Interviewer: A tryptophan on the edge of a target strand sits in the middle of this site. The target is a SinR family protein, or possibly one domain of it: MNTILIGYDLNKKGQNYETLISEIKKLGTWWHCLDSTWLIKSNATPVSILEKLKQFIDSNDELFITQIYNNSAWIGFNKECSDWLRQNL

The binder is a nanobody, numbered sequentially along its chain, and it starts as: EVKLVESGGGLVQPGGSLRLSCAASGSTSGIIDMGWYRQTPGKQRDLVADISRDGSTVYGDSVKGRFTISRDNTKNTVYLQMNSLKPEDTAVYYCYGYKRGAPQYWGQGTQVTVSS

This is the structural model for those sequences.
Amino acid sequence: MNTILIGYDLNKKGQNYETLISEIKKLGTWWHCLDSTWLIKSNATPVSILEKLKQFIDSNDELFITQIYNNSAWIGFNKECSDWLRQNL
Amino acid sequence: EVKLVESGGGLVQPGGSLRLSCAASGSTSGIIDMGWYRQTPGKQRDLVADISRDGSTVYGDSVKGRFTISRDNTKNTVYLQMNSLKPEDTAVYYCYGYKRGAPQYWGQGTQVTVSS
Repeated sequence: MNTILIGYDLNKKGQNYETLISEIKKLGTWWHCLDSTWLIKSNATPVSILEKLKQFIDSNDELFITQIYNNSAWIGFNKECSDWLRQNL
Repeated sequence: EVKLVESGGGLVQPGGSLRLSCAASGSTSGIIDMGWYRQTPGKQRDLVADISRDGSTVYGDSVKGRFTISRDNTKNTVYLQMNSLKPEDTAVYYCYGYKRGAPQYWGQGTQVTVSS
């Protein structure tokens, strides 16, 4: 099971944002301790996730999807968010 | 920390119904989303249903139309009404909760078995 980072910039349209979030929740279990970044646990590839999610954004939006690995660093999160990262990255 | 306790699982015949409940306790102030995932052996946990504080719902494609999620914010409890159950619905059902700035909180799971 891989950890996939999904990051986005959405251009002030709440309707597309709500639909995109609903579809992200369907991809797997998740970590959402940043406003515009999700980490999900999934066997899906970044390309297949992009094909699914691109239907729910406009040409003004940005979407970035990558698998992430254990060489990571972070600061500023509360204990629960940090513990999740320690256990899953 | 949030503690989640599921109840209502069991054995049921195809076409039958079950109602699951999940009560949240502990640091429940600020819970935004509650819901259900399910897991069959050898597969990842999949979203069954999600309900936010404002009542907005999301359903997994395989359960839409048959399952209904509801929420009692005064009791910090989420319910899943499961109708027209099929053998494919057999799984461990996990309650989850979400607060902004935290990972998903999980219950221990309750077994639902749909079998003749």

How does it meet that tryptophan?

Designer: The target's Trp30 touches the binder's framework Tyr37, along with Tyr96, Tyr98 and Gln104 of the CDR3 loop. Nearby, the target's Lys25 and Lys26 pair with binder aspartates. All the structures and binding outcomes here are computed, not measured.

Interviewer: True or false: in the first step, Tyr98 to Leu boosts predicted affinity.

Designer: False; predicted affinity falls sharply. Tyr98 lies against the target's Trp30 and His32 and hydrogen-bonds to the His32 backbone. With leucine, no reliable bound arrangement emerges. A smaller, branched side chain probably covers those flat rings poorly.

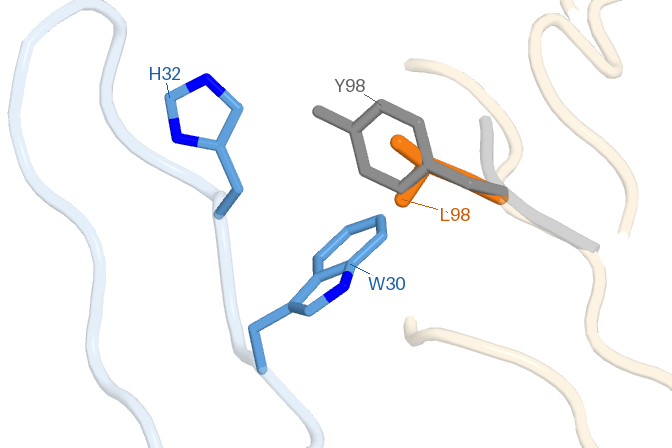
Tyr98 to Leu, laid onto the earlier pose beside Trp30 and His32, with the old side chain gray, the new one orange and target residues blue. Dashes in these pictures mark polar contacts in a single prediction; the text follows the consensus of the predictions, so the two can differ.

Interviewer: I'm tempted to drop Gly101 to Ala, also in CDR3. Would I miss a better binder?

Designer: No, drop it; predicted binding declines steeply. The Gly101 backbone hydrogen-bonds to the target's Asn78, while the alanine variant has no dependable placement. Alanine could in principle make that same bond, so the contacts don't explain the loss.

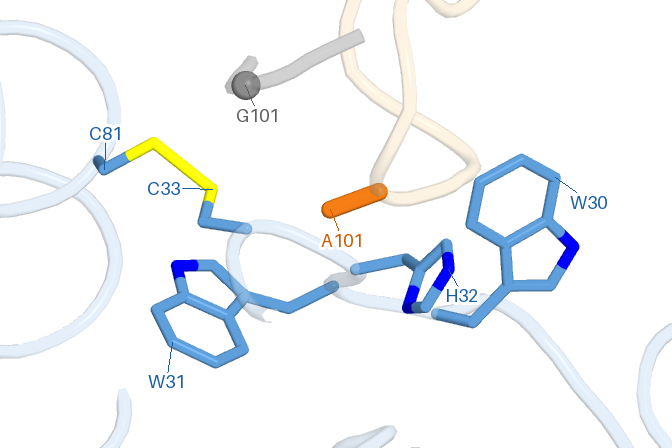
Gly101 to Ala, overlaid on the earlier pose near the target's His32, Cys33 and Cys81.

Interviewer: Would one expect Tyr98 to Phe with Ala102 to Gly to bind less well than the best design so far?

Designer: Yes, much weaker binding is expected, and the complex becomes uncertain. Phenylalanine lacks tyrosine's hydroxyl. Ala102 only grazes the target's His32, Cys33, Glu80 and Cys81, but glycine may loosen CDR3. This step can't separate the two effects.

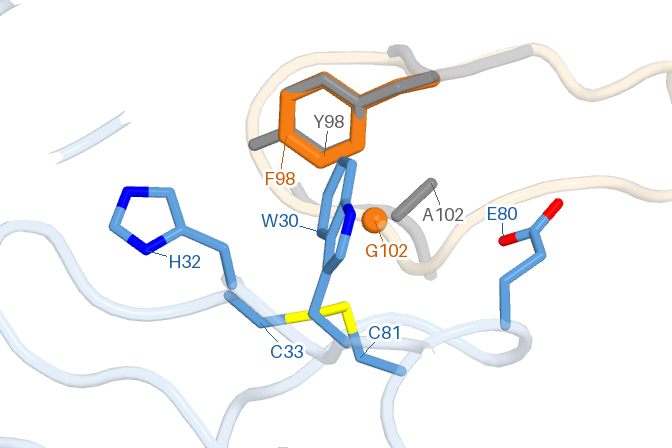
Tyr98 to Phe and Ala102 to Gly, with the target's Trp30, His32, Cys33, Glu80 and Cys81.

Interviewer: Does Asp50 to Gln, in CDR2, strengthen predicted binding?

Designer: No, it weakens. Asp50 forms a salt bridge with the target's Lys25. Glutamine still hydrogen-bonds to that lysine and rests against it, but has no charge, and the binder's Leu47 loses its own contact with Lys25. The lysine seems to prefer an acidic partner.

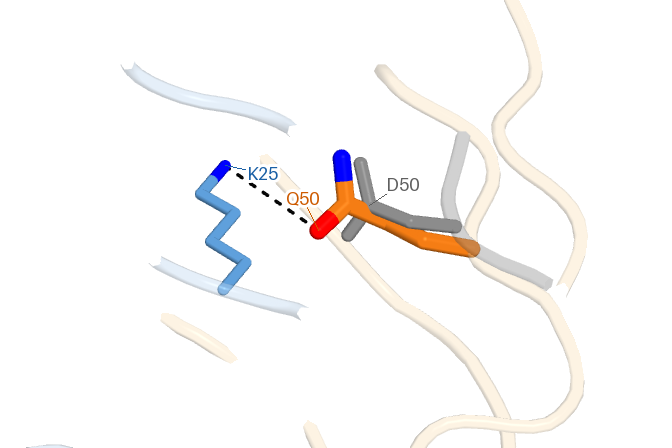
Asp50 to Gln beside the target's Lys25.

Interviewer: True or false: Tyr98 to Glu raises predicted affinity.

Designer: False; it drops a long way, and the model can't place the binder with confidence. Glutamate replaces the ring lying on the target's Trp30 and His32 with a carboxylate, which is generally costly to shield from water.

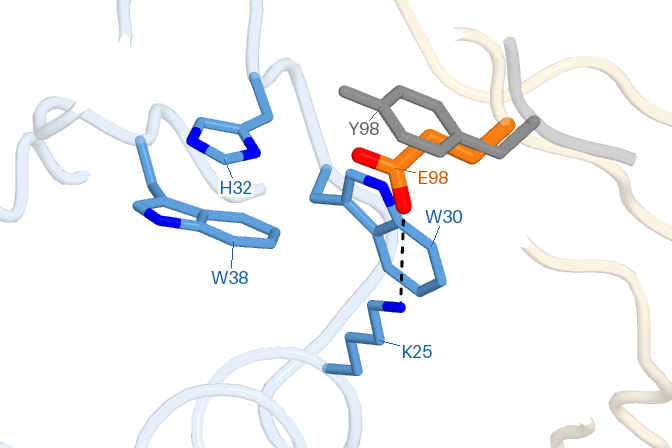
Tyr98 to Glu, with the target's Lys25, Trp30, His32 and Trp38.

Interviewer: If I skip Gly101 to Ser, do I miss a better binder?

Designer: No, predicted binding declines. Serine keeps the backbone hydrogen bond to the target's Asn78 and adds no other. The loss is milder than with alanine, so side-chain size alone can't account for it.

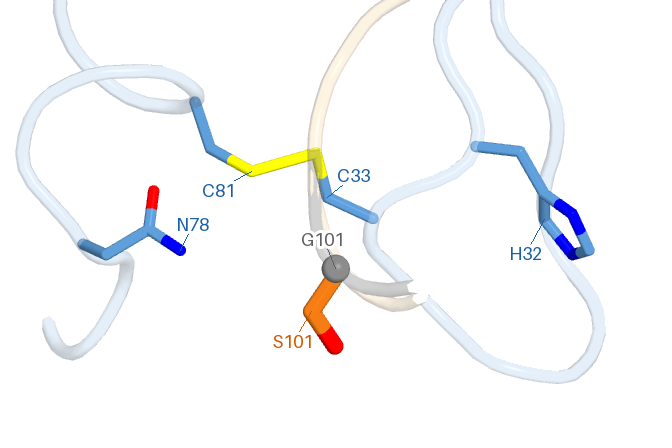
Gly101 to Ser near the target's His32, Cys33, Asn78 and Cys81.

Interviewer: Should we anticipate weaker binding from Pro103 to Ala together with Tyr105 to Phe?

Designer: Yes, far weaker binding is predicted, with no settled complex. In CDR3, Pro103 nestles against the target's helical Glu80, Cys81 and Trp84, while Tyr105 touches and hydrogen-bonds to Glu80. The pair gives up both proline's rigid ring and tyrosine's hydroxyl, and either could matter.

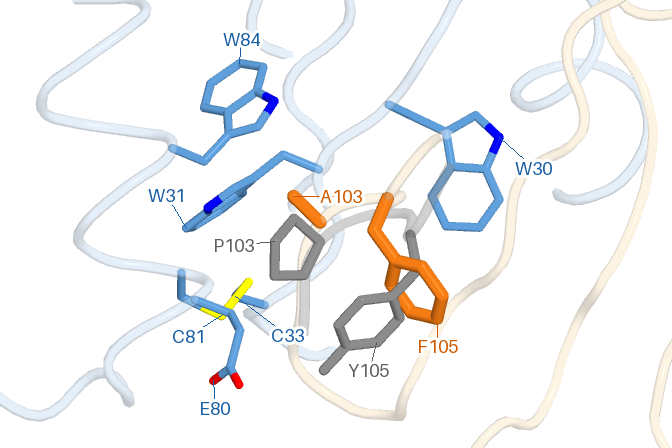
Pro103 to Ala and Tyr105 to Phe, with the target's Glu80, Cys81 and Trp84.

Interviewer: Does Arg100 to Gly bring stronger binding than the best design so far?

Designer: No, modelled binding weakens. Arg100, in CDR3, only brushes the target's Asp35, and glycine makes no lasting contact. Even a loose attraction between opposite charges may help, or glycine may leave the loop too flexible.

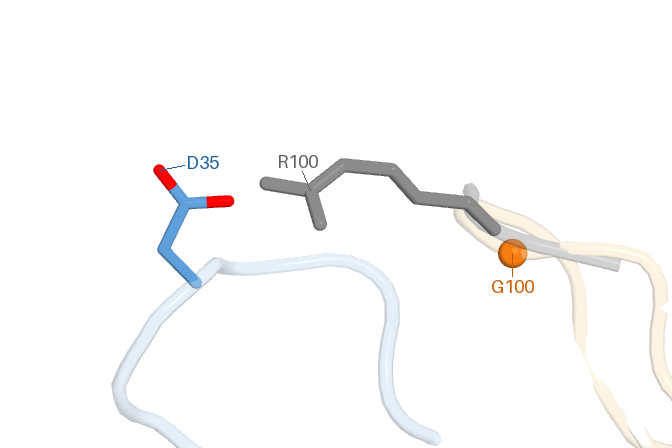
Arg100 to Gly beside the target's Asp35.

Interviewer: True or false: Val58 to Ser, in CDR2, boosts predicted affinity.

Designer: True, it goes up, and this becomes the best design so far. Valine presses against the target's Ser22, whereas serine only skims Ser22 and Lys26. A small polar group may suit this polar helix face, though such light contacts don't establish the reason.

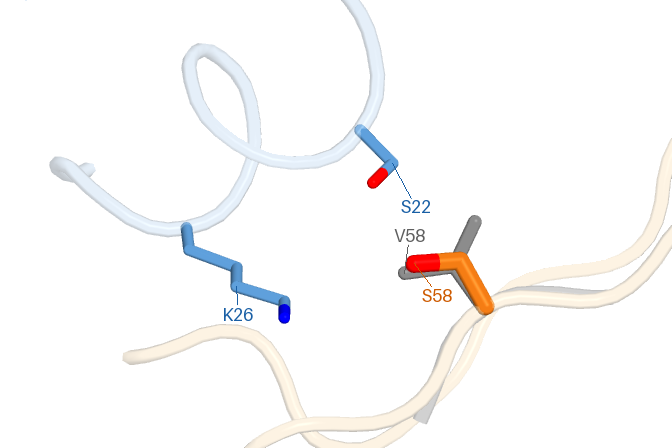
Val58 to Ser near the target's Ser22 and Lys26.

Interviewer: With Ser58 carried forward, I'm tempted to drop the pair Tyr59 to His and Tyr96 to Lys. Would that cost me a better binder?

Designer: No, predicted binding is far poorer, and the docking becomes unreliable. Tyr59, in CDR2, hydrogen-bonds through its backbone to the target's Lys26, and Tyr96 leans on Trp30. Lysine swaps that ring for a positive charge, a plausible problem, but the histidine may contribute too.

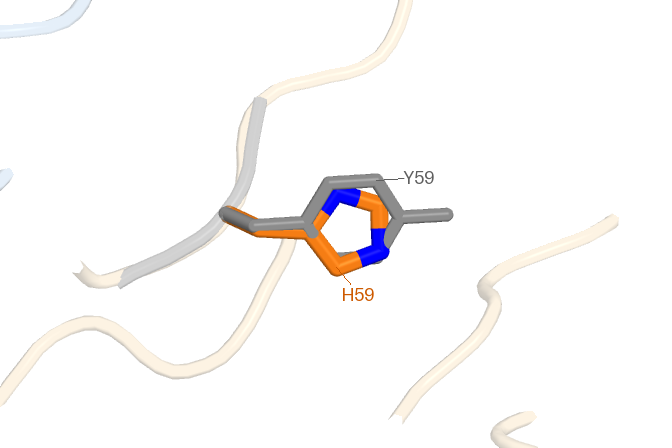
Tyr59 to His, laid onto the earlier pose, with no target residue close enough to draw.

Interviewer: Would one expect Tyr96 to Phe with Gly101 to Arg to bind less well?

Designer: Yes, much less well, and no trustworthy complex is predicted. Phenylalanine keeps a ring that could meet the target's Trp30, though without the hydroxyl. Arginine adds a long, charged side chain where the backbone meets the target's Asn78. Neither can be singled out.

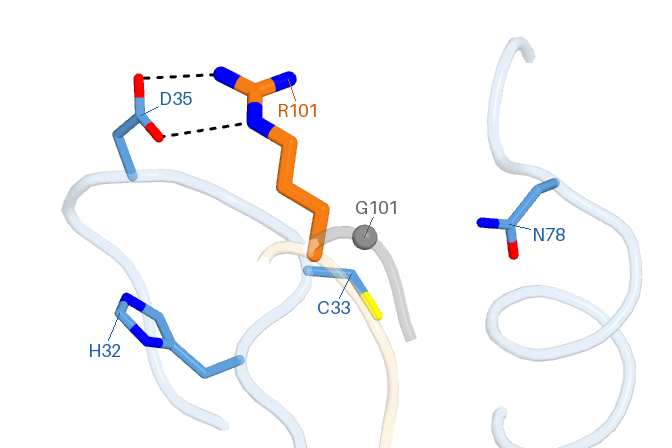
Gly101 to Arg, with the target's His32, Cys33, Asp35 and Asn78.

Interviewer: Does Gln104 to Val bring about stronger predicted binding?

Designer: No, it weakens greatly. Gln104 both lies against the target's Trp30 and hydrogen-bonds to its backbone; with valine, the binder's position is unresolved. Valine is shorter and has no polar tip, so it probably can't do both jobs.

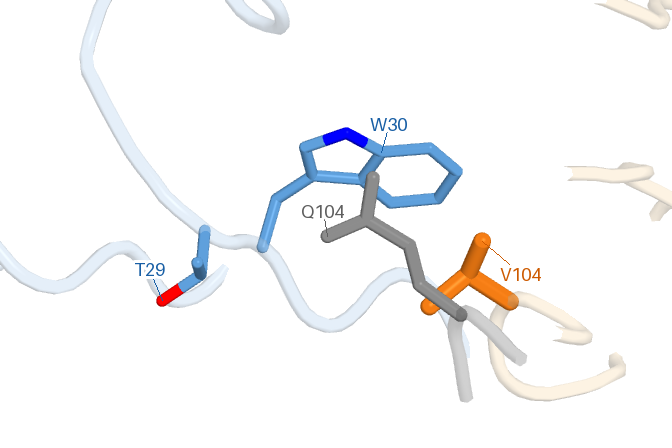
Gln104 to Val beside the target's Thr29 and Trp30.

Interviewer: True or false: Gly101 to His increases predicted affinity.

Designer: False; it stays about level, so glycine remains. Histidine keeps the backbone bond to the target's Asn78 and adds a hydrogen bond to Asp35. There is evidently room for a large side chain, and the new bond may just offset a cost of replacing glycine.

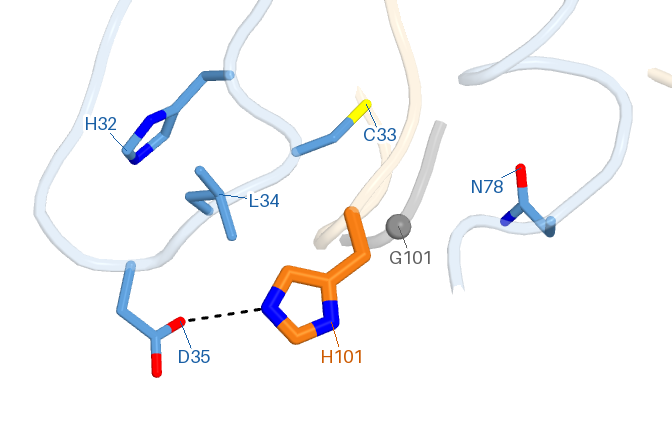
Gly101 to His near the target's His32, Asp35 and Asn78.

Interviewer: Would leaving out Tyr96 to Arg mean missing a better binder?

Designer: No, predicted binding falls steeply, with no convincing fit to the target. This change stands alone, so the loss belongs to position 96. Arginine removes the ring touching the target's Trp30 and may put a positive charge uncomfortably near its Lys25.

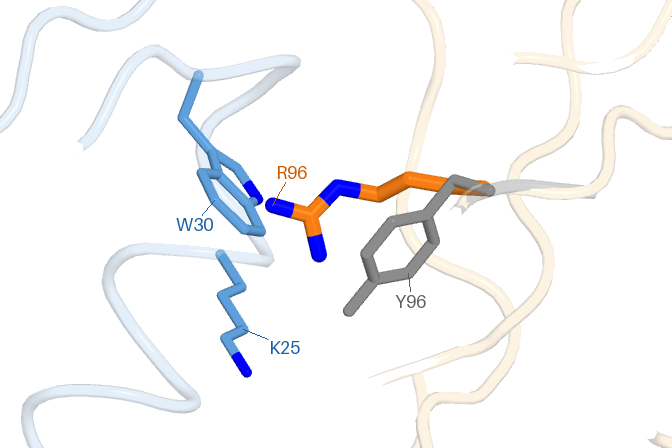
Tyr96 to Arg, overlaid on the earlier pose with the target's Lys25 and Trp30.

Interviewer: Would one anticipate Tyr98 to Val binding less well than the best design so far?

Designer: Yes, far weaker binding is anticipated, and the model finds no stable placement. Valine is probably too short to span the target's Trp30 and His32 as tyrosine does. As with leucine, being hydrophobic isn't enough.

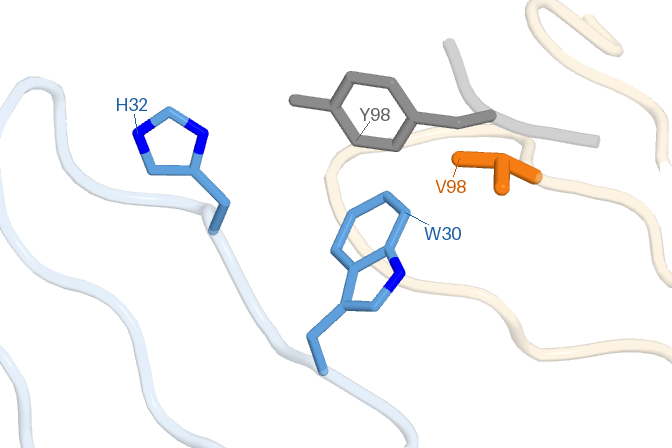
Tyr98 to Val beside the target's Trp30 and His32.

Interviewer: Does Tyr98 to Trp strengthen predicted binding?

Designer: Yes, and it joins Ser58 in the best design so far. Tryptophan still lies against the target's Trp30 and His32 but gives up the hydrogen bond to the His32 backbone. That bond is therefore dispensable, and a broad aromatic surface appears to matter more.

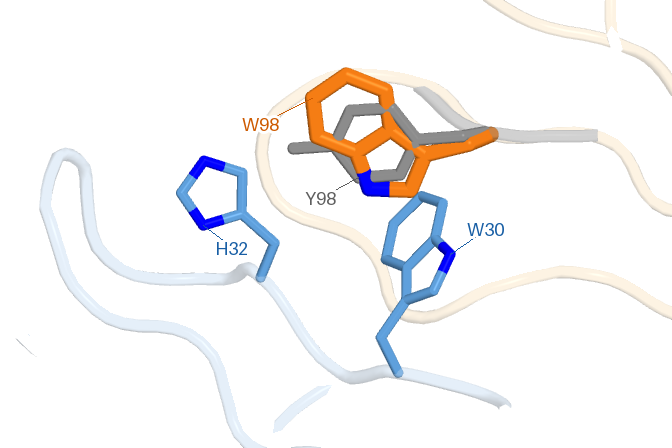
Tyr98 to Trp beside the target's Trp30 and His32.

Interviewer: True or false: from that design, Trp98 to Phe boosts predicted affinity.

Designer: False; it goes down. Phenylalanine holds on to the target's Trp30 but loses His32. The binder still docks, which suggests that a plain ring suffices for one partner while a larger side chain reaches both.

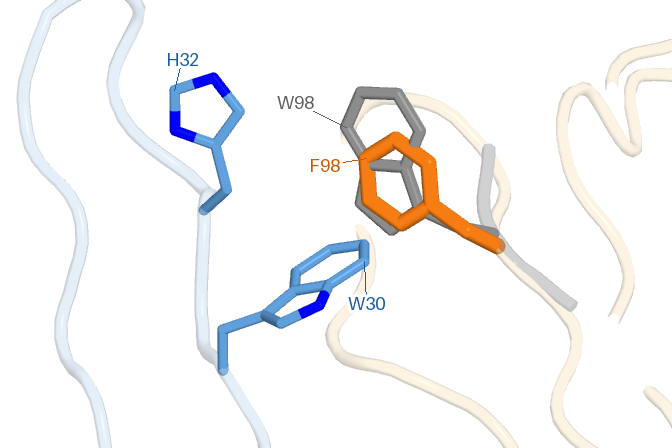
Trp98 to Phe, with the target's Trp30 and His32.

Interviewer: I'm tempted to drop Ser58 to His combined with Trp98 to Ile. Would I miss a better binder?

Designer: No, predicted binding is far worse, and the complex is poorly defined. In the best design so far, Ser58 hydrogen-bonds to the target's Ser22, and Trp98 covers Trp30 and His32. The loss matches those from other nonaromatic residues at 98, but histidine's share is unknown.

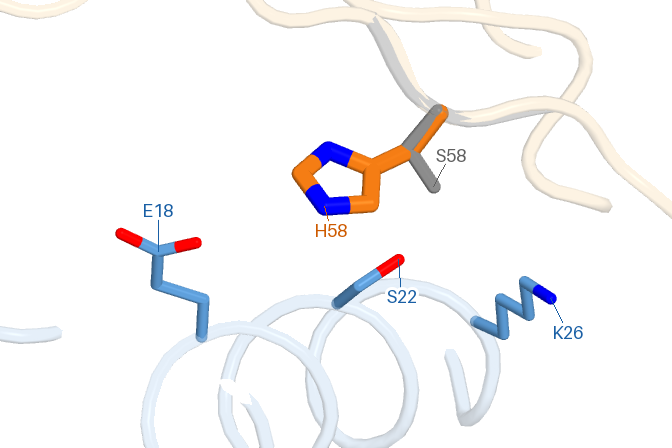
Ser58 to His, laid onto the earlier pose near the target's Glu18, Ser22 and Lys26.

Interviewer: Would one expect Tyr59 to Trp with Ala102 to Tyr to bind less well?

Designer: No, better binding is expected, and both changes are kept. Where Ala102 only grazed the target, tyrosine settles against Asn78 and Glu80. Trp59 loses the backbone hydrogen bond to the target's Lys26 and scarcely touches it, while the binder's Ser58 gains close contact with Ser22. The added surface at 102 is a plausible reason, but neither change is tested alone.

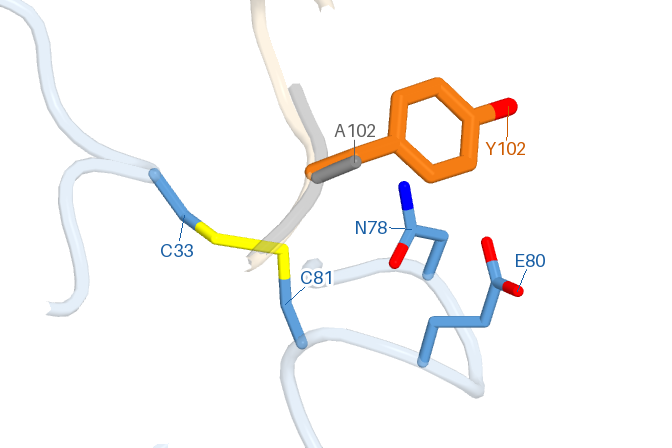
Ala102 to Tyr, with the target's Cys33, Asn78, Glu80 and Cys81.

Interviewer: Which design comes out best overall?

Designer: The one carrying Val58 to Ser, Tyr59 to Trp, Tyr98 to Trp and Ala102 to Tyr. It is predicted to bind far better than the start, with a confidently modelled interface: EVKLVESGGGLVQPGGSLRLSCAASGSTSGIIDMGWYRQTPGKQRDLVADISRDGSTSWGDSVKGRFTISRDNTKNTVYLQMNSLKPEDTAVYYCYGWKRGYPQYWGQGTQVTVSS

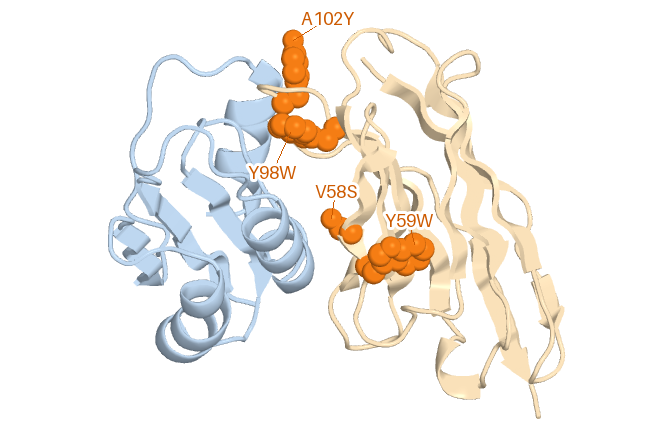
The final complex, with the target pale blue, the binder pale orange and the side chains that differ from the start as orange spheres.

Interviewer: What does this target want from a binder?

Designer: The predictions favor aromatic cover for the target's Trp30 and His32: a large ring at binder position 98, ideally tryptophan, with Tyr96 alongside and Gln104 bonding to the Trp30 backbone. Framework Tyr37 also touches Trp30, though it is never varied.

They favor complementary charges around that center. The binder's Asp33 and Asp50 pair with Lys25, Asp61 with Lys26, and Arg100 with Asp35 in the final model; only Asp50 and Arg100 are tested. Small, polar Ser58 suits the target's Ser22. The binder's Tyr102, Pro103 and Tyr105 cover the patch around the target's Glu80, although the evidence for them, as for Trp59, comes from paired changes.

The predictions argue against aliphatic or acidic side chains at binder position 98, a positive charge at 96, valine at 104, and removing the charge at 50 or 100. At 101 they favor glycine or histidine over alanine or serine.